# Design review: an antibody Fv against an Rrf2 family regulator

The target was an Rrf2 family transcriptional regulator from Pseudomonadota. Its site was a surface of helices and adjoining loops, mixing charged, polar and nonpolar side chains.

Target sequence: MRLTAHTDYALRILLHVAVDPERLVSIAQVADAHAISRNHAMKVVNLLGNAGFLETVRGRNGGFRLGRPADQITLGEVVRLTEPNITPADCGNCLLQAACGLSAILRQAMSAFLAELDAHTLADAAAGTRLPFLLGVPS

Starting Fv: VH: QVQLVQSGAEVKKPGASVKVSCKASGYTFTDQHMHWVRQAPGQGLEWMGYIFPKDGRTKYNEKFRGKATMTSDTSASTAYMELSSLRSDDTAVYYCARQNISSEALDYWGQGTTVTVSS VL: DIVMTQSPSTLSASVGDRVTITCKASQDIYNRLAWYQQKPGKAPKLLISDATYLESGVPSRFSGSGSGTEFTLTISSLQPDDFATYFCQQYFKYPWTFGQGTKLEIK

Computed backbone of the complex, before any changes:
Amino acid sequence: MRLTAHTDYALRILLHVAVDPERLVSIAQVADAHAISRNHAMKVVNLLGNAGFLETVRGRNGGFRLGRPADQITLGEVVRLTEPNITPADCGNCLLQAACGLSAILRQAMSAFLAELDAHTLADAAAGTRLPFLLGVPS
Amino acid sequence: QVQLVQSGAEVKKPGASVKVSCKASGYTFTDQHMHWVRQAPGQGLEWMGYIFPKDGRTKYNEKFRGKATMTSDTSASTAYMELSSLRSDDTAVYYCARQNISSEALDYWGQGTTVTVSS
Amino acid sequence: DIVMTQSPSTLSASVGDRVTITCKASQDIYNRLAWYQQKPGKAPKLLISDATYLESGVPSRFSGSGSGTEFTLTISSLQPDDFATYFCQQYFKYPWTFGQGTKLEIK
């Protein structure tokens, strides 16, 4: 299983702002730091801002910063927001309908994956990263 | 299969507290958020907050901060909500509801616990 | 807070009718909307998640449509069991909020 680029960029952007939550960051800064196209970074920031994960500040010296405390943002809620088709549908139109046992196993595996992500916050992920060091931010 | 069974109705005087329980079965209790929703008589539904039983993390609707306290006992597969300093406008049916792990919609609900606060 | 506004508040209909209930959000909530059915004295029951996904065990006469700010629940041919109150709910942004409800009554 592979997360989409959209989800990967969302997590990177959130980690970037989580390491210095008071600092405003621009689209250009986050895009350059993580090798993300500026158009894609803008779409992700807009989604995260609309959902309240980011707070955007308009104006000449505006940007965005973390919109909720990093210890109150789970990795699971970010993944659910940004991943299309995170849950397998039932297998009603599937050739494997007669093998519903496989569908149940896959559903249970997906549940374990999301439950693990729900047990970890953005703060947990940020604590294990070298981003503060690489960005020259005091941790 | 999935079942949420809540504690029975409560009648309380103003100023008292009440603790409502919600016992879960048919799934892994620690895997999914448990929400609390209230419904005052003849009114709609109001989200109060959640607990994540795996680590006890909570989130409250700001309206209920200081009024409600959500806890869980993982060994008993039971979520709790305590309402403090009860007032007559706390009279309502209180539901526990399980968050669907993928969609986040509330897919299974307890039967509700009626809390009546009267002098 | 995101305000969810349902219409109509009350709807009278007969068995076999096609009915439509609408829900408006005060901001873009994408597809993060659920529909619930509640009968008197009973807990709500989830019918539809993610605006359009029909939950397991829910009759196919129920359908959801819409995205962004406007959403519709449709019952294609009313059955006696469908007379209840219906709620929409957004789960895009905390606090999670419900619509005021639509009471579907027998004519």

Every structure and outcome here was computed, so statements about binding are predictions with no measurement behind them. Numbering runs sequentially along each chain rather than following an antibody scheme. Binder residues are marked VH or VL, and unmarked residues belong to the target.

In the starting model, VH lay against Arg80 and the stretch from Ser111 to Ala119, while VL reached Leu47, Asn50, Ala51, Arg68, Arg80 and Leu81. Each design was built on the running best, initially the starting Fv, and compared with it.

## VL Tyr30→Asn

VL Tyr30→Asn scored far below the start. The CDR-L1 tyrosine had rested against Leu47 and hydrogen-bonded to Asn50, whereas the variant could not be placed reliably on the target. Asparagine can also form hydrogen bonds, but probably lacked the reach and nonpolar surface to replace the ring.

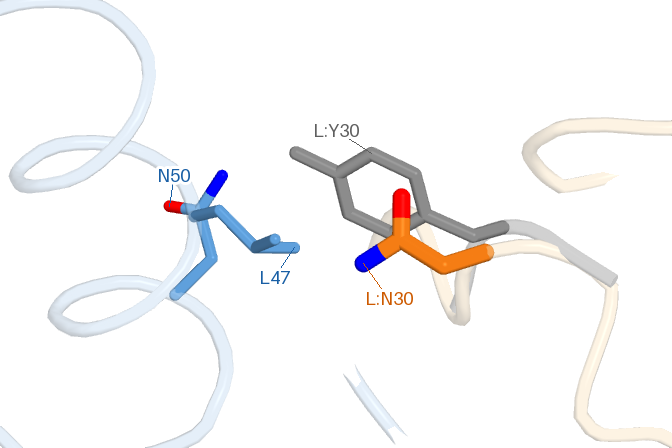
VL Tyr30→Asn laid onto the earlier pose near Leu47 and Asn50, with the old side chain gray, the new one orange and target residues blue. In every panel, a dashed line is a polar contact in that particular model; some don't hold up in repeat predictions, and the text doesn't count them.

## VL Tyr53→Phe and VL Lys93→Val

Together, VL Tyr53→Phe and VL Lys93→Val brought a large predicted loss. The CDR-L2 tyrosine had only grazed Ala89 and Asp90, and the CDR-L3 lysine had leaned on Ala51. Removing the hydroxyl and the positive charge left no dependable model of the complex, and neither substitution could be blamed alone. The start remained the running best.

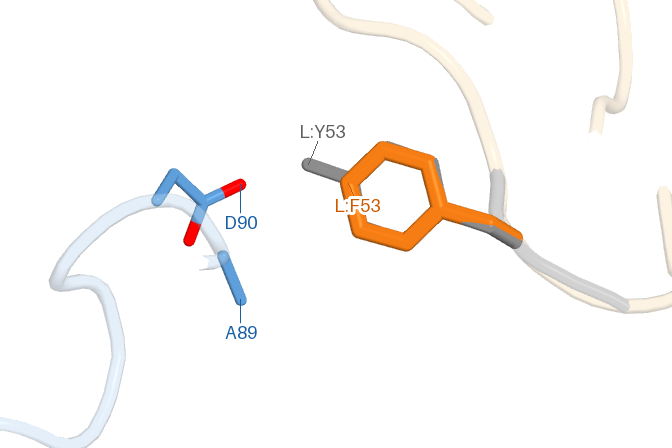
VL Tyr53→Phe overlaid on the earlier pose beside Ala89 and Asp90.

## VH Ser102→Phe

VH Ser102→Phe scored above the start and became the running best. The small CDR-H3 serine had hardly reached Arg80, Ile86, Thr87 and Leu114. Phenylalanine settled against Thr87, Pro88, Arg107, Met110, Ser111 and Leu114, spanning a loop and a helix. The likely benefit was that its ring covered nonpolar proline, methionine and leucine surface that serine had left open.

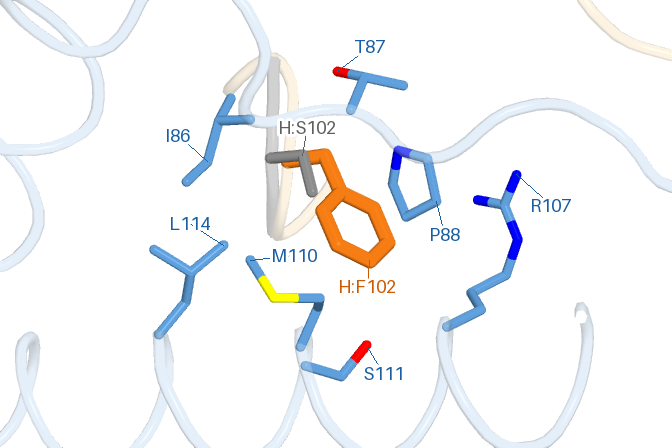
VH Ser102→Phe among Thr87, Pro88, Arg107, Met110, Ser111 and Leu114.

## VH His33→Asp

A large predicted loss followed VH His33→Asp, which was dropped. The CDR-H1 histidine had lain against Asp118, and the variant had no trustworthy placement. Loss of the ring's packing was a plausible cause, perhaps compounded by repulsion between the carboxylates.

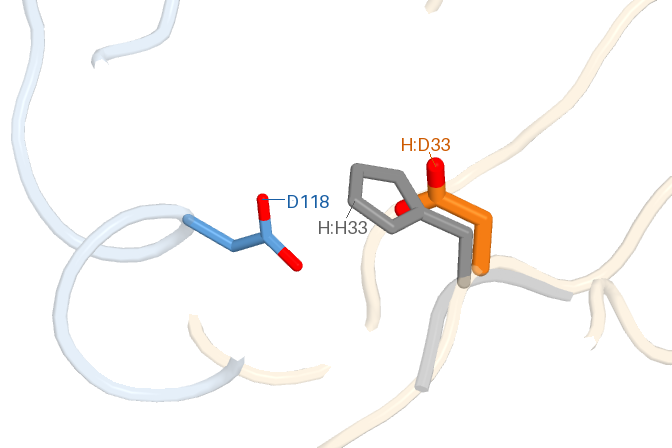
VH His33→Asp next to Asp118.

## VH Ile101→Gln and VL Phe92→Tyr

The design combining VH Ile101→Gln and VL Phe92→Tyr scored below the running best. In CDR-H3, glutamine preserved isoleucine's backbone hydrogen bond to Arg80 and its packing with Ser111 and Leu114. It added hydrogen bonds to the side chain and backbone of Ser111 but gave up Ala115. In CDR-L3, tyrosine retained Leu47, Asn50, Ala51 and Leu81 and bonded to the Leu47 backbone. Elsewhere, VH Lys54 gained contact with Ala115 and Ala119, while VL Tyr94 left Arg68.

The new hydrogen bonds may not have repaid the cost of taking polar groups out of water, although the substitutions' effects could not be separated. Neither was kept.

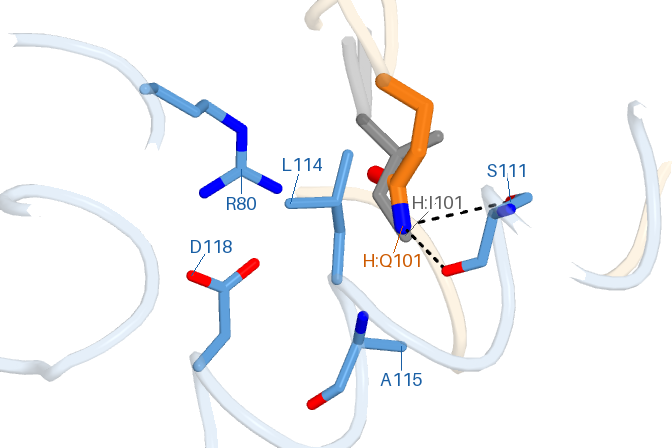
VH Ile101→Gln with Arg80, Ser111, Leu114, Ala115 and Asp118.

## VH Arg57→Lys

VH Arg57→Lys gave a predicted loss and was set aside. The CDR-H2 arginine had hydrogen-bonded to the Asp118 backbone, whereas lysine merely brushed Asp71 and Thr121. VH Lys54 picked up Ala119, and VL Tyr94 again lost Arg68. Since charge was conserved, arginine's reach and bonding geometry probably made the difference.

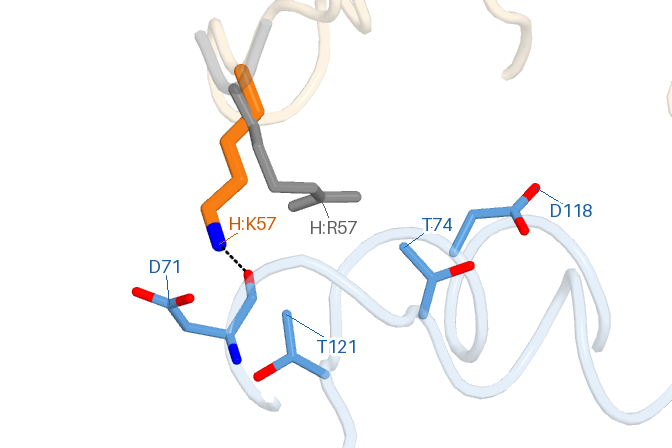
VH Arg57→Lys near Asp71, Thr74, Asp118 and Thr121.

## VH Asp31→Tyr

With VH Asp31→Tyr, the design scored about level with the running best. The CDR-H1 aspartate had touched Ala115, and tyrosine extended that contact to Ser111 and Ala112. VH Lys54 gained a salt bridge to Glu116 and packing against Ala119, while VL Tyr94 parted from Arg68. The added contacts brought no clear advantage, and aspartate stayed.

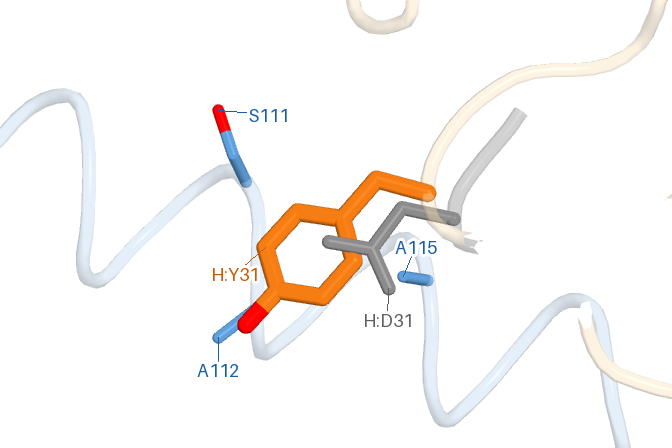
VH Asp31→Tyr alongside Ser111, Ala112 and Ala115.

## VH Ile101→Phe

VH Ile101→Phe scored far below the running best. Isoleucine had fitted against Ser111, Leu114 and Ala115 while its backbone bonded to Arg80; with phenylalanine, no reliable arrangement emerged. Hydrophobicity alone seemed insufficient, and the rigid ring may have been too bulky so close to the helix. Isoleucine was retained.

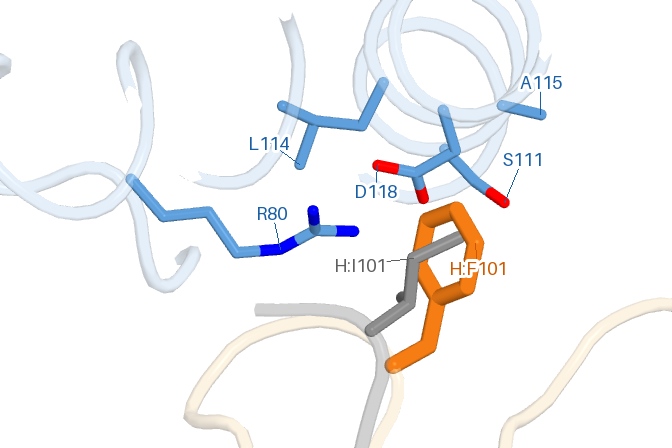
VH Ile101→Phe with Arg80, Ser111, Leu114, Ala115 and Asp118.

## VH His33→Asn and VL Arg32→Asp

Pairing VH His33→Asn with VL Arg32→Asp produced a large predicted loss, and both were discarded. The histidine had contacted Asp118, and the CDR-L1 arginine had bonded to the Arg80 backbone. The variant's position on the target was uncertain. Asparagine lacks the ring, and aspartate cannot replace arginine as a hydrogen-bond donor, so either or both could have been responsible.

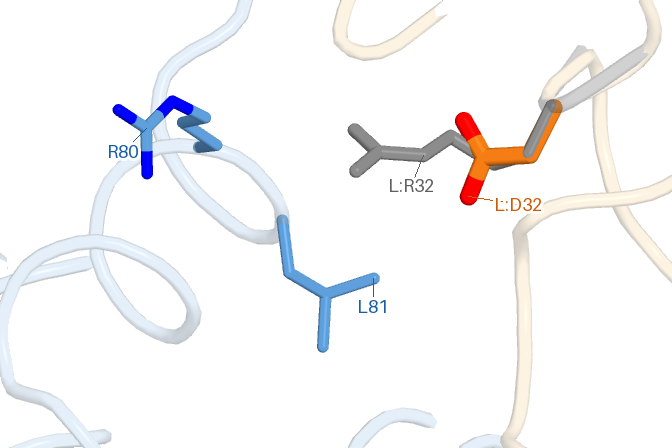
VL Arg32→Asp superimposed on the earlier pose by Arg80 and Leu81.

## VH Asp55→Lys and VH Glu104→Arg

Pairing VH Asp55→Lys with VH Glu104→Arg produced a predicted gain, and both were carried forward. In CDR-H2, lysine packed against Ala119, which aspartate had only skimmed. In CDR-H3, arginine stayed against Arg80 but forfeited glutamate's salt bridge to it. VL Arg32 also gained a hydrogen bond to the Leu81 backbone.

A more positive binder may have suited the acidic Glu77 and Asp118 in the site. However, the contacts did not explain why losing the salt bridge was tolerated, and neither substitution was tested alone.

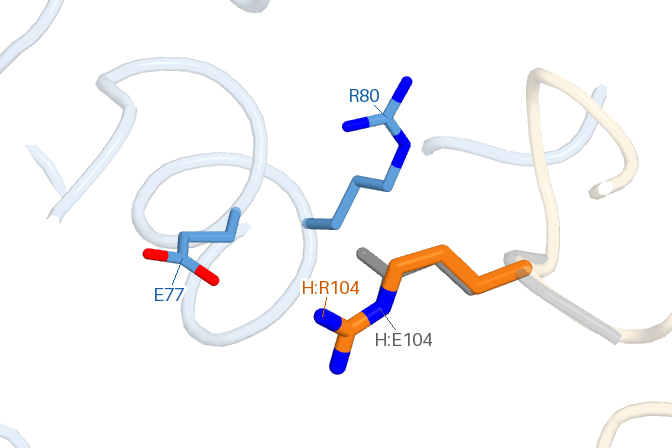
VH Glu104→Arg beside Glu77 and Arg80.

## VL Arg32→Trp

VL Arg32→Trp left the prediction essentially unchanged and was not adopted. Arginine had bonded to the backbones of Arg80 and Leu81 and rested on Leu81. Tryptophan lay against both residues without those bonds, and VH Phe102 lost touch with Thr87. The broad ring may have made up in packing what it lost in hydrogen bonding.

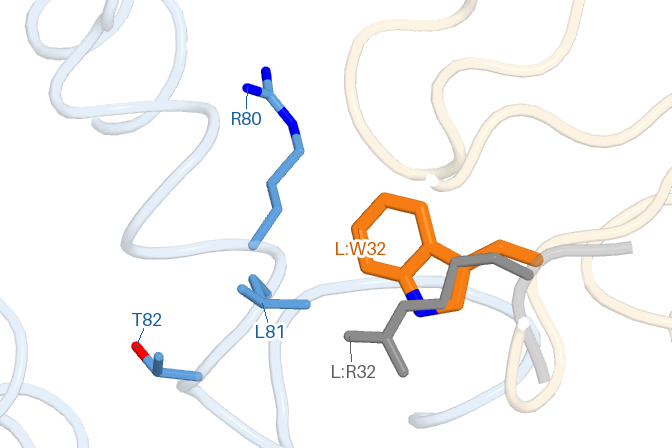
VL Arg32→Trp with Arg80, Leu81 and Thr82.

## VL Phe92→Lys

The VL Phe92→Lys design scored far below the running best and was dropped. Phenylalanine had contacted Asn50, Ala51 and Leu81, while lysine packed only against Ala51 and bonded to the Asn50 backbone. VL Gln27 lost its own bond to that backbone, and VL Tyr30 came away from Leu47. VH Lys59 exchanged a like-charge approach to Arg68 for a hydrogen bond to Gln72. A charge on this largely nonpolar patch was probably costly and may have disturbed CDR-L1.

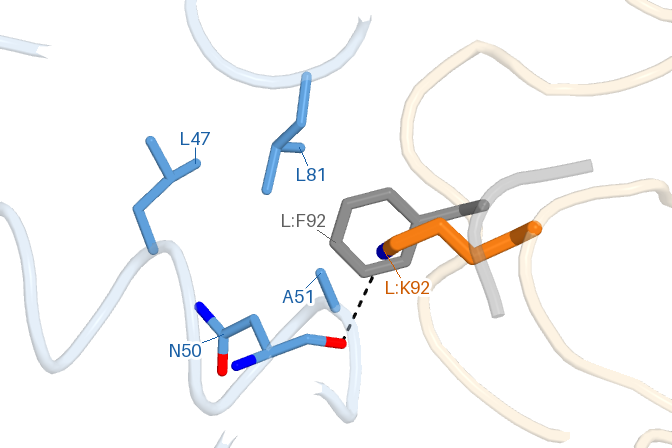
VL Phe92→Lys near Leu47, Asn50, Ala51 and Leu81.

## VL Phe92→Leu

The VL Phe92→Leu design scored above the running best and replaced it. Leucine held Asn50 and Ala51 but relinquished Leu81, and neighbouring VL Lys93 gained contact with Gly52. Reaching Leu81 from this position therefore appeared dispensable. A smaller side chain that was still nonpolar may have let CDR-L3 sit more comfortably.

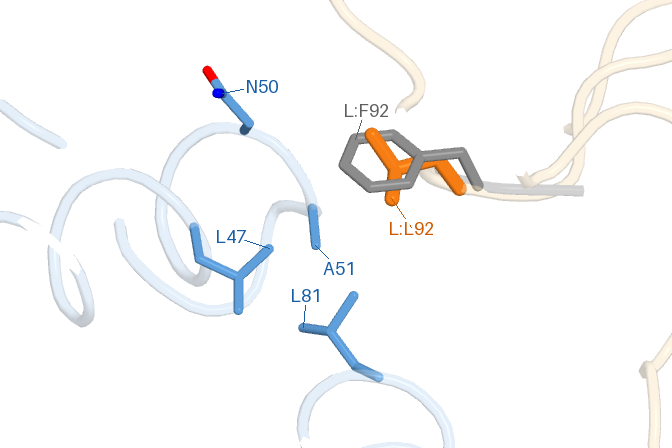
VL Phe92→Leu near Leu47, Asn50, Ala51 and Leu81.

## VH His33→Lys

VH His33→Lys resulted in a predicted loss, so histidine stayed. Lysine gave up the packing against Asp118, formed no salt bridge with it and only grazed Thr74. Taken with the aspartate variant, this suggested that histidine's shape mattered more than offering an opposite charge.

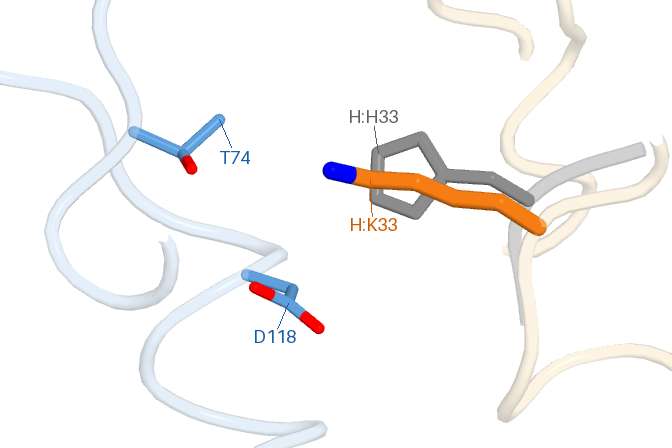
VH His33→Lys with Thr74 and Asp118.

## VH Phe102→Asn and VL Arg32→Asp

Combined, VH Phe102→Asn and VL Arg32→Asp scored far below the running best, and neither was kept. Phenylalanine had covered Thr87, Pro88, Arg107, Met110 and Leu114, and arginine had bonded to the Arg80 and Leu81 backbones. The variant yielded no convincing complex. Losing the ring plausibly hurt, but VL Arg32→Asp had also featured in an earlier large loss, leaving the cause unresolved.

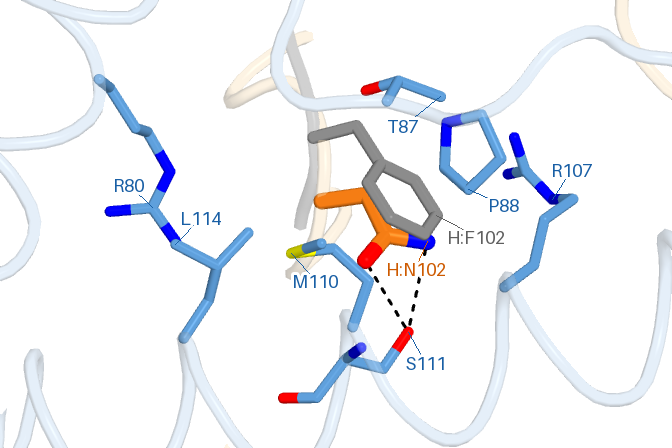
VH Phe102→Asn among Arg80, Thr87, Pro88, Arg107, Met110 and Leu114.

## VL Asp28→Gln

VL Asp28→Gln made no appreciable difference to the prediction, and the running best stood. Both side chains made only glancing contact with Asn50, consistent with a peripheral position in CDR-L1.

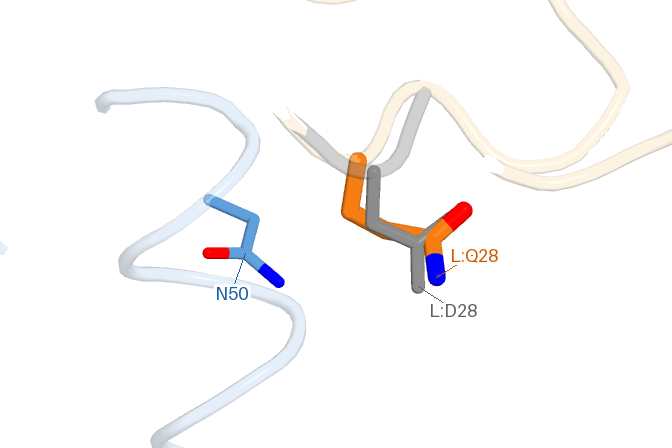
VL Asp28→Gln beside Asn50.

## The overall best design

The best design carried VH Asp55→Lys, VH Ser102→Phe, VH Glu104→Arg and VL Phe92→Leu. It scored far above the start, and its interface was predicted with confidence.

Final Fv: VH: QVQLVQSGAEVKKPGASVKVSCKASGYTFTDQHMHWVRQAPGQGLEWMGYIFPKKGRTKYNEKFRGKATMTSDTSASTAYMELSSLRSDDTAVYYCARQNIFSRALDYWGQGTTVTVSS VL: DIVMTQSPSTLSASVGDRVTITCKASQDIYNRLAWYQQKPGKAPKLLISDATYLESGVPSRFSGSGSGTEFTLTISSLQPDDFATYFCQQYLKYPWTFGQGTKLEIK

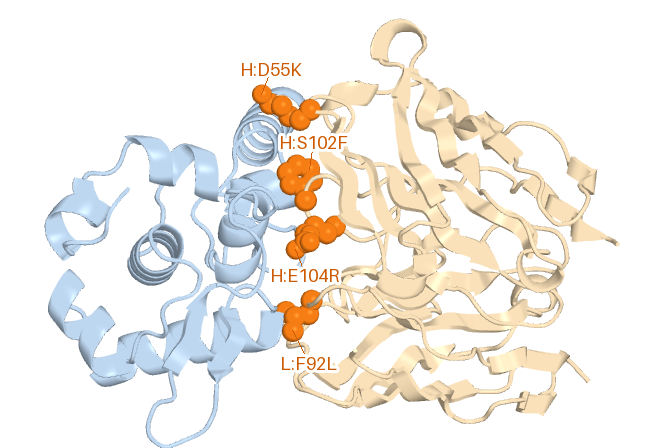
The whole final complex, with the target pale blue, the binder pale orange and side chains that differ from the start shown as orange spheres.

## What this target wants from a binder

The predictions favored nonpolar side chains of the appropriate size: phenylalanine at VH 102 over Pro88, Met110 and Leu114, isoleucine at VH 101 against Ser111, Leu114 and Ala115, and leucine at VL 92 beside Asn50 and Ala51. Around these, they favored keeping VH His33 and VH Arg57 on Asp118, and VL Tyr30 on Leu47 and Asn50. VH Lys55 and VH Arg104 were supported as a pair. Tyrosine at VH 31, glutamine at VL 28 and tryptophan at VL 32 were tolerated without benefit.

The predictions disfavored aspartate or lysine at VH 33, lysine at VH 57 or VL 92, phenylalanine at VH 101 and asparagine at VL 30. Aspartate at VL 32 and the other substitutions seen only in losing pairs remained suspect rather than individually excluded. Overall, close nonpolar fit was a better guide to a predicted gain than extra hydrogen bonds or an apparent pairing of opposite charges.